# A nanobody against a bacterial aspartate/glutamate leucyltransferase

Target sequence: MDPGHIVKQRFLLTPEHPCSYLARDARTLFLDPREDHSPDTYAALSGVGFRRSGDHLYRPHCDDCRACVATRVPVRQFRMTRRFRRVLARNDDLAMRIEPARYGDEAYALYERYIIERHGEGDMYPPSPDQFRAFLLAEWSDTRFVNAYLGERLVAVAVTDVLASGLSAIYTFFDPSLAERSLGVLSILRQIAVCQHAGLPYLYLGYWIEEADKMRYKTDYRPIELFGKQGWMQHA

Starting nanobody, numbered sequentially along the chain: EVQLVESGGGVVQPGGSLRLSCVASRITIRGHFMAWYRQTPGNQRDWLATIPPGGGAVYADSVKGRFTVSRDNAKNTVYLQMNSLRPEDTALYYCRDSKFGYWGQGTLVTVSS

Predicted complex (target, then binder):
Amino acid sequence: MDPGHIVKQRFLLTPEHPCSYLARDARTLFLDPREDHSPDTYAALSGVGFRRSGDHLYRPHCDDCRACVATRVPVRQFRMTRRFRRVLARNDDLAMRIEPARYGDEAYALYERYIIERHGEGDMYPPSPDQFRAFLLAEWSDTRFVNAYLGERLVAVAVTDVLASGLSAIYTFFDPSLAERSLGVLSILRQIAVCQHAGLPYLYLGYWIEEADKMRYKTDYRPIELFGKQGWMQHA
Amino acid sequence: EVQLVESGGGVVQPGGSLRLSCVASRITIRGHFMAWYRQTPGNQRDWLATIPPGGGAVYADSVKGRFTVSRDNAKNTVYLQMNSLRPEDTALYYCRDSKFGYWGQGTLVTVSS
């Protein structure tokens, strides 16, 4: 880890505990909750594999396991595939807008419907306006919504944090009745395009675990970089 | 409505022990960072401990070695075991869901001789 900017920060390391994903022990490193969570700190920590979850900045720091790795797409080298071009073409009737992140009735209604219809028993259930604000609209982050509209109707929101080094994809929610449009894939492609237009080098996609089916999709965006002990390494 | 309900507070002599519980309803805490805070009148809430989804809590220096946080995800509950209590531990104790920012109502702990 290059601690240059972040050397002054206090970090907490958990003792070993059961891993949430695999049958092995894990440890979690996170920024002391009492430290100032500035945009500069967030950007620096993202560059060394931290992610935010609500108001916490954390990363895996397991003694012997390297299965859970932070990922980012170097967007200047991004390879557009036939599959991705088809997703873009299928959705060429949607208008994209980048808007300030804030609570609003239409965005919340979409968020609520997405969670209720996708996972009534999941970690995000039940949705609430307070959950929306706390999870998506952290006060110390520069958060944007990359919105997709069918006519005037909001059908997808990609919640992304703006960093000096790129965008960090936080959460995506969309109209579940439009499953055939692949709005989750579309949202990632749109964030890549935003990075490209803004001259930002990376889209951070969160953690990837090869053994976990839910996370395999992240390596579909090529090239992808994985954060290991020796820094960011391209995964072909 | 989402609720975090703390219980187990009470009056205890210095050197004593208490076990606090925080039961969550209408929210599943399995994947969440959970935390304990305390507050004395006229002051801001003080962070005491955080426990990641998988366990392995970390503590503020003032309570390290005396307080232990655990979680039982099947019961949707977080615990705070408080040992070697001191008069300065007298406070209203709050459970927090750090992922979504929910707070409990608090449970009062009084340590007096």

Every structure and binding outcome here was computed, and none was measured.

## CDR1 and CDR3

The first variant combined G to Y at position 31 with S to M at position 98, and it appeared to impair predicted binding severely. In CDR1, G31 had only grazed target D123, while S98 in CDR3 lay lightly against target G54, D55 and H56. Larger side chains may have crowded these sites, but the variant could not be placed reliably on the target, so the cause remained open.

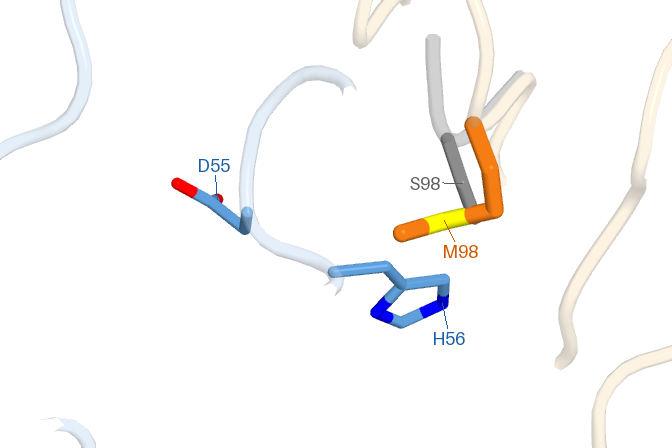
S to M at position 98 near target D55 and H56, with the old side chain gray, the new one orange and the target's residues blue. Throughout, dashed lines are the polar contacts of just the one model drawn; the text follows the consensus of the predictions, so the two can differ.

Applied to the starting design, H to F at position 32 and F to G at position 33 strongly disfavored modelled binding. Both sit in CDR1, where H32 had brushed target D123 and F33 had rested on the strand residue T28 of the target. No trustworthy complex emerged. Glycine leaves nothing to fill the space of an aromatic ring, a plausible cost, though the loss of the polar histidine could also have mattered.

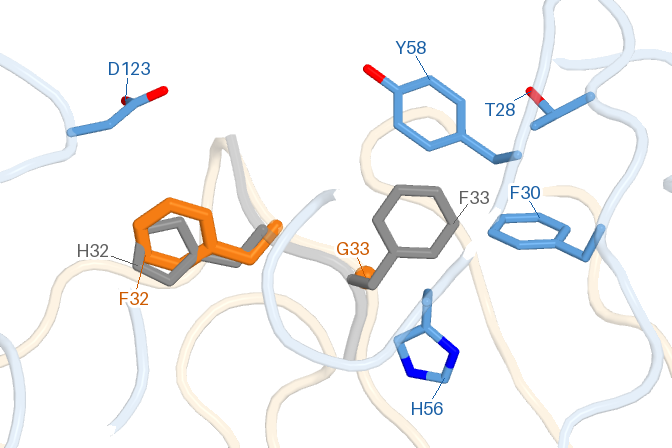
H to F at position 32 and F to G at position 33, with target T28, F30, H56, Y58 and D123.

Under V to G at position 58 and F to Y at position 100, predicted affinity held about steady. V58 in CDR2 had nestled against target L12, T14 and F30, whereas glycine scarcely reached L12 and F30. In CDR3, Y100 kept the phenylalanine's contacts with target M124, Q131 and F135, and it also lay against target D123 and hydrogen-bonded to its backbone. A gain there may have offset a loss at 58, or both may have mattered little. The starting design stayed in place.

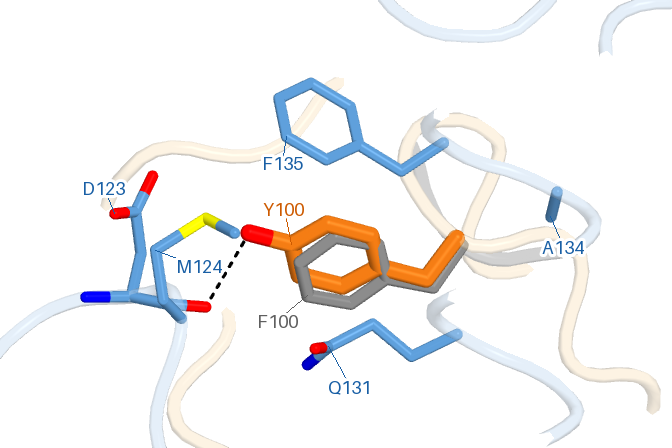
F to Y at position 100, with target D123, M124, Q131, A134 and F135.

Two CDR3 mutations, S to K at position 98 and Y to Q at position 102, made predicted binding weaker. K98 leaned on target H56 without forming a salt bridge to the neighboring D55. Q102 touched target Q131 but gave up the tyrosine's hydrogen bond to target S128, and binder V58 slipped off target T14. Position 102 may need a ring, or 98 a small residue; this pair could not separate the two.

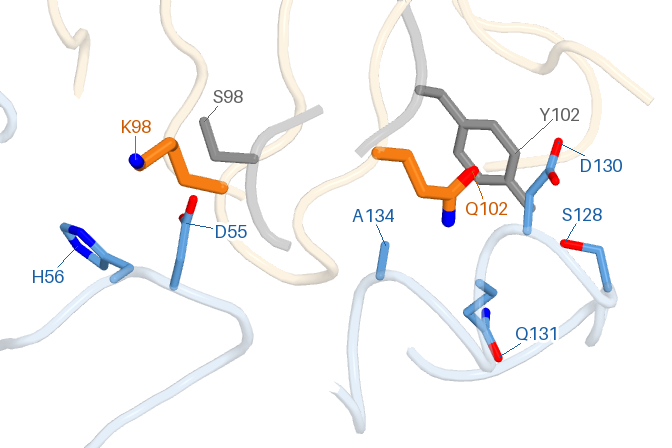
Y to Q at position 102 and S to K at position 98, with target D55, H56, S128, D130, Q131 and A134.

## CDR2 and the loop around target H17

With G to L at position 56 and R to I at position 96, modelled binding strength seemed far lower than for the starting design. G56 in CDR2 had skimmed target T14, P15 and H17, where a leucine might not fit. R96 in CDR3 had formed a salt bridge with target D55, which isoleucine cannot do. Both explanations were conjecture, since the variant had no dependable binding geometry.

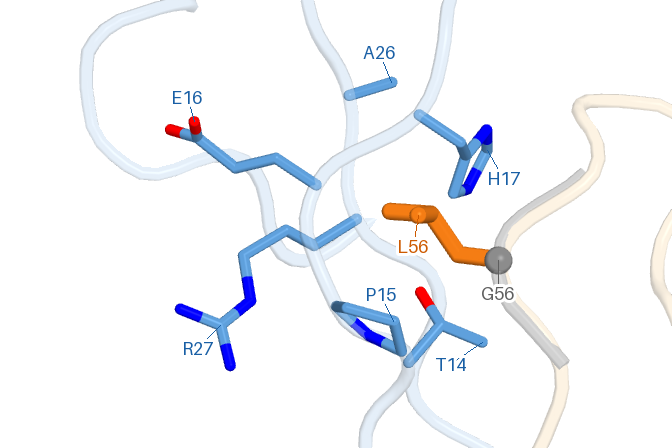
G to L at position 56, laid onto the earlier design's pose, with target T14, P15, E16, H17, A26 and R27.

Next came T to S at position 28 and P to M at position 52, which helped predicted binding. The CDR1 threonine had been marginally in touch with target D123 and Y125, and serine made no lasting contact. In CDR2, proline had rested on target T14, while the longer, flexible methionine reached the strand residues T28 and F30 of the target, suggesting a better fit to that surface. Binder F33 left target T28, binder T50 moved from target F30 to H56, and binder S98 gained a hydrogen bond to that histidine. Both mutations were kept, making this the best design so far.

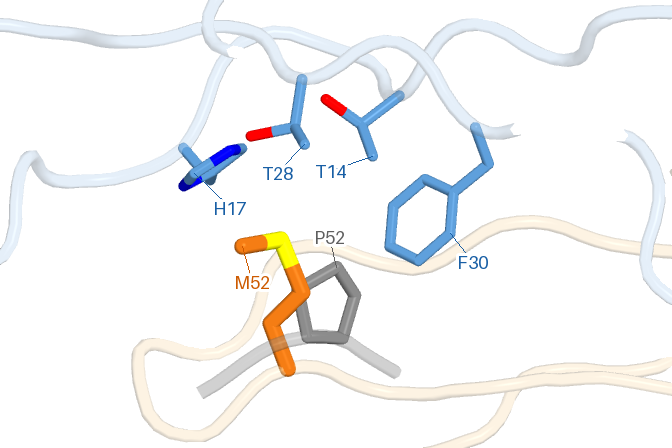
P to M at position 52, with target T14, H17, T28 and F30.

G to N at position 54, together with Y to F at position 102, appeared to improve modelled binding. Glycine had hovered near target P18 and S20, whereas the asparagine amide, both a donor and an acceptor, hydrogen-bonded to target H17, S20 and the backbone of P18. F102 lost the bond to target S128 but settled against the target helix at D130, Q131 and A134. Binder M52 also reached target H17, and binder K99 formed a salt bridge with target D123. Either mutation could have driven the gain, and both were carried forward.

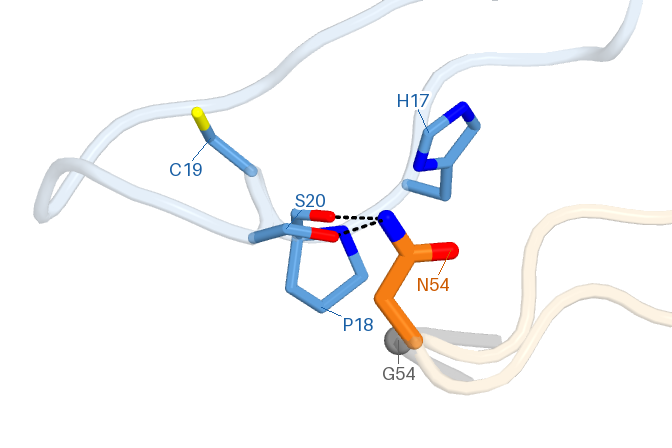
G to N at position 54, with target H17, P18, C19 and S20.

## The strand surface around target F30

Applied to the best design so far, F to I at position 33 and N to G at position 54 disfavored predicted binding. By now F33 lay against target F30, S53, H56 and Y58, a largely aromatic patch well suited to a flat ring. Isoleucine kept all but S53, and binder T50 regained target F30. Glycine, meanwhile, forfeited the asparagine's hydrogen bonds to the target loop, so either site could account for the decline.

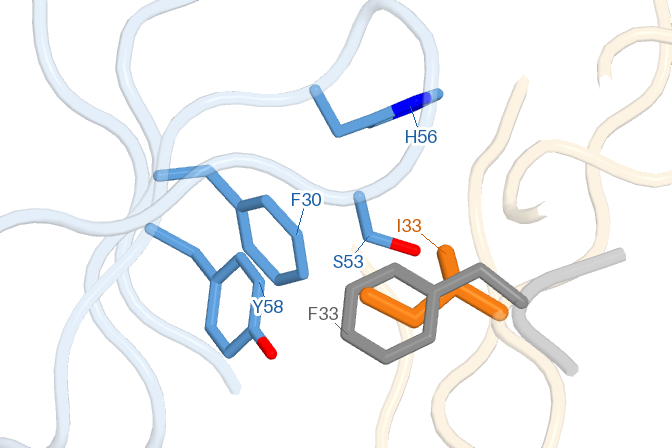
F to I at position 33, with target F30, S53, H56 and Y58.

Under G to L at position 31 and F to L at position 33, computed affinity went down. L31 pressed against target G122 and D123, and L33 touched the same target residues as the phenylalanine had, but binder S98 lost its hydrogen bond to target H56. Leucine may be a poor substitute for a ring among aromatics, or an unsuitable neighbor for an aspartate. The extra contact evidently did not compensate.

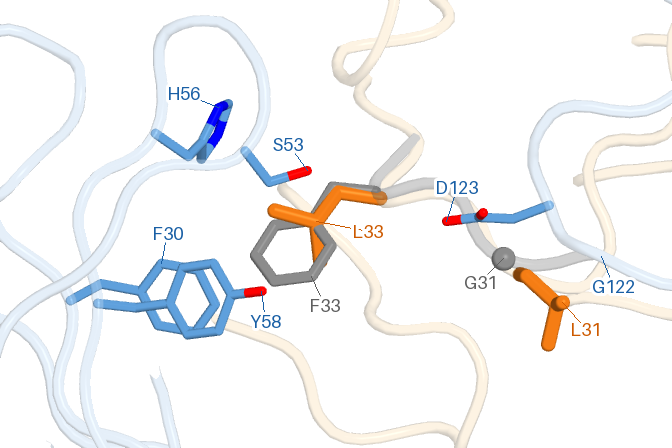
F to L at position 33 and G to L at position 31, with target F30, S53, H56, Y58, G122 and D123.

In CDR2, A to Q at position 57 and V to F at position 58 made predicted binding much weaker. Q57, like alanine, only brushed target T14 and P15. F58 retained the valine's contacts with target L12, T14 and F30 and added P33. The contacts did not explain so large a drop, although the ring may have been too bulky for the site.

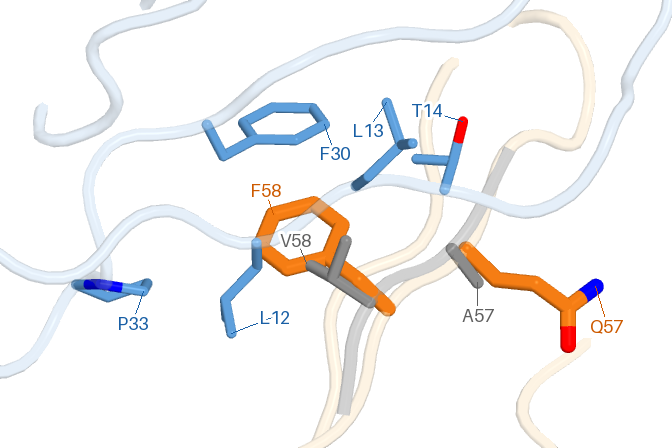
V to F at position 58 and A to Q at position 57, with target L12, L13, T14, F30 and P33.

For the variant with I to P at position 27 and V to R at position 58, predicted binding strength seemed far below that of the best design so far. I27 in CDR1 had just reached target P126, and proline could have distorted the binder loop. Arginine would bring bulk and charge to the greasy surface of target L12 and F30. No credible complex was found, but a size limit at 58 would fit the glycine and phenylalanine variants too.

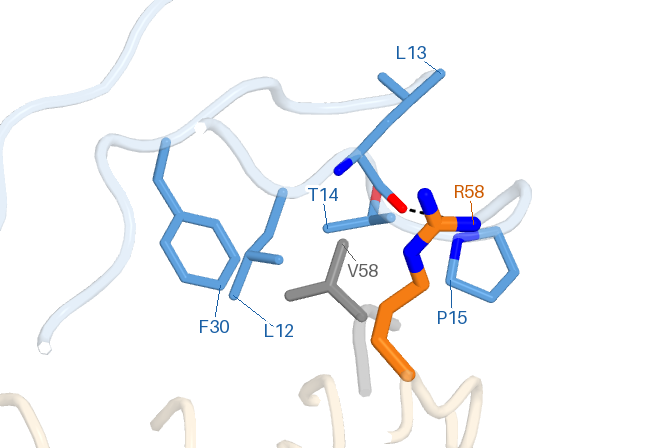
V to R at position 58, with target L12, L13, T14, P15 and F30.

Then came F to Y at position 33 and N to L at position 54, which hurt modelled binding badly. Y33 held on to target F30 and H56 but lost S53 and Y58, perhaps because its hydroxyl did not fit. L54 rested on target P18 but could not replace the asparagine's hydrogen bonds. Binder T50 also lost a hydrogen bond to target H56, and binder V58 came off target F30, so the disturbance spread beyond the mutated sites.

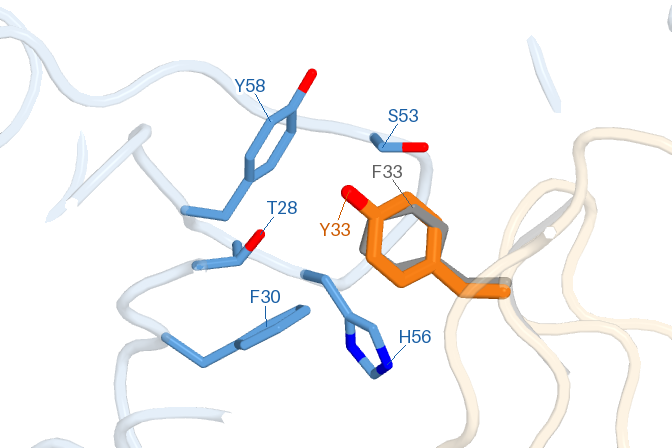
F to Y at position 33, with target T28, F30, S53, H56 and Y58.

## The edges of CDR1 and CDR2

R to Y at position 26, with Y to M at position 59, appeared to improve predicted binding. R26 in CDR1 had grazed target P126, and tyrosine made no persistent contact. In CDR2, the old and new residues at 59 both only skirted target L12. The contacts offered no explanation, and any effect on loop shape was speculative. Both mutations joined the best design so far.

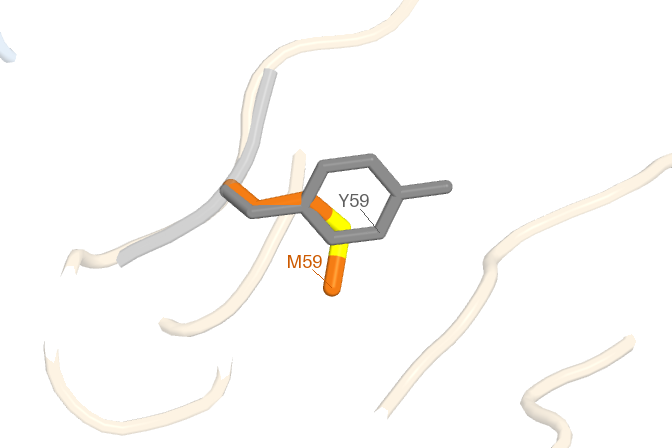
Y to M at position 59, with no target residue close enough to be drawn.

Applied to that design, S to T at position 28 and M to L at position 52 strongly disfavored computed binding. Threonine, like serine, lay at the fringe of target Y125 and P126. Leucine kept target T28 and F30 but no longer reached H17. Across the interface, binder S98 lost its hydrogen bonds to target H56 and the D55 backbone, and binder K99 came off target M124. Methionine's reach may have helped seat the whole binder, although position 28 changed alongside it here, as it had before.

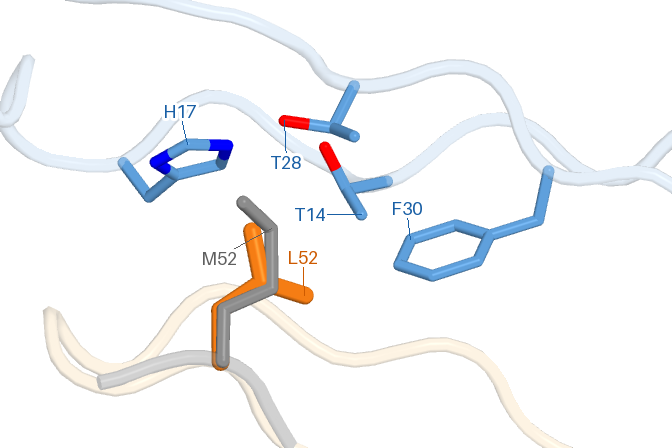
M to L at position 52, with target T14, H17, T28 and F30.

## What the target wants

The best design overall carried Y26, S28, M52, N54, M59 and F102. It had a confidently modelled interface and was predicted to bind far better than the starting nanobody.

Its sequence: EVQLVESGGGVVQPGGSLRLSCVASYISIRGHFMAWYRQTPGNQRDWLATIMPNGGAVMADSVKGRFTVSRDNAKNTVYLQMNSLRPEDTALYYCRDSKFGFWGQGTLVTVSS

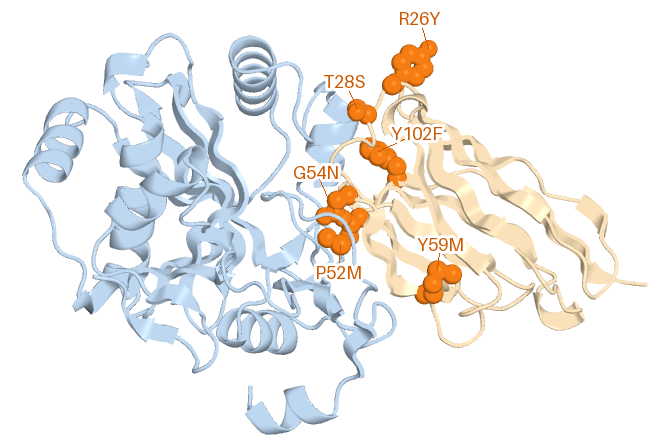
The whole final complex, with the target pale blue, the binder pale orange and the side chains that differ from the start as orange spheres.

Because mutations always came in pairs, preferences at single positions remain inferences. On the target's strand surface, the predictions favor phenylalanine at binder position 33 against F30, H56 and Y58, a flexible methionine at 52 spanning H17, T28 and F30, and a compact valine at 58 beside L12. Framework W47 covers target L12, P33 and R34. Along the target helix they favor aromatic rings at 100 and 102, with tyrosine apparently tolerated at 100.

The favored polar contacts pair binder N54 with the target loop from H17 to S20, binder T50 and S98 with target H56, binder R96 with target D55, and binder H32 and K99 with target D123. The predictions argue against bulk at 31, 56, 58 and 98, against replacing F33 even with close relatives, and against giving up the amide at 54 or the charge at 96.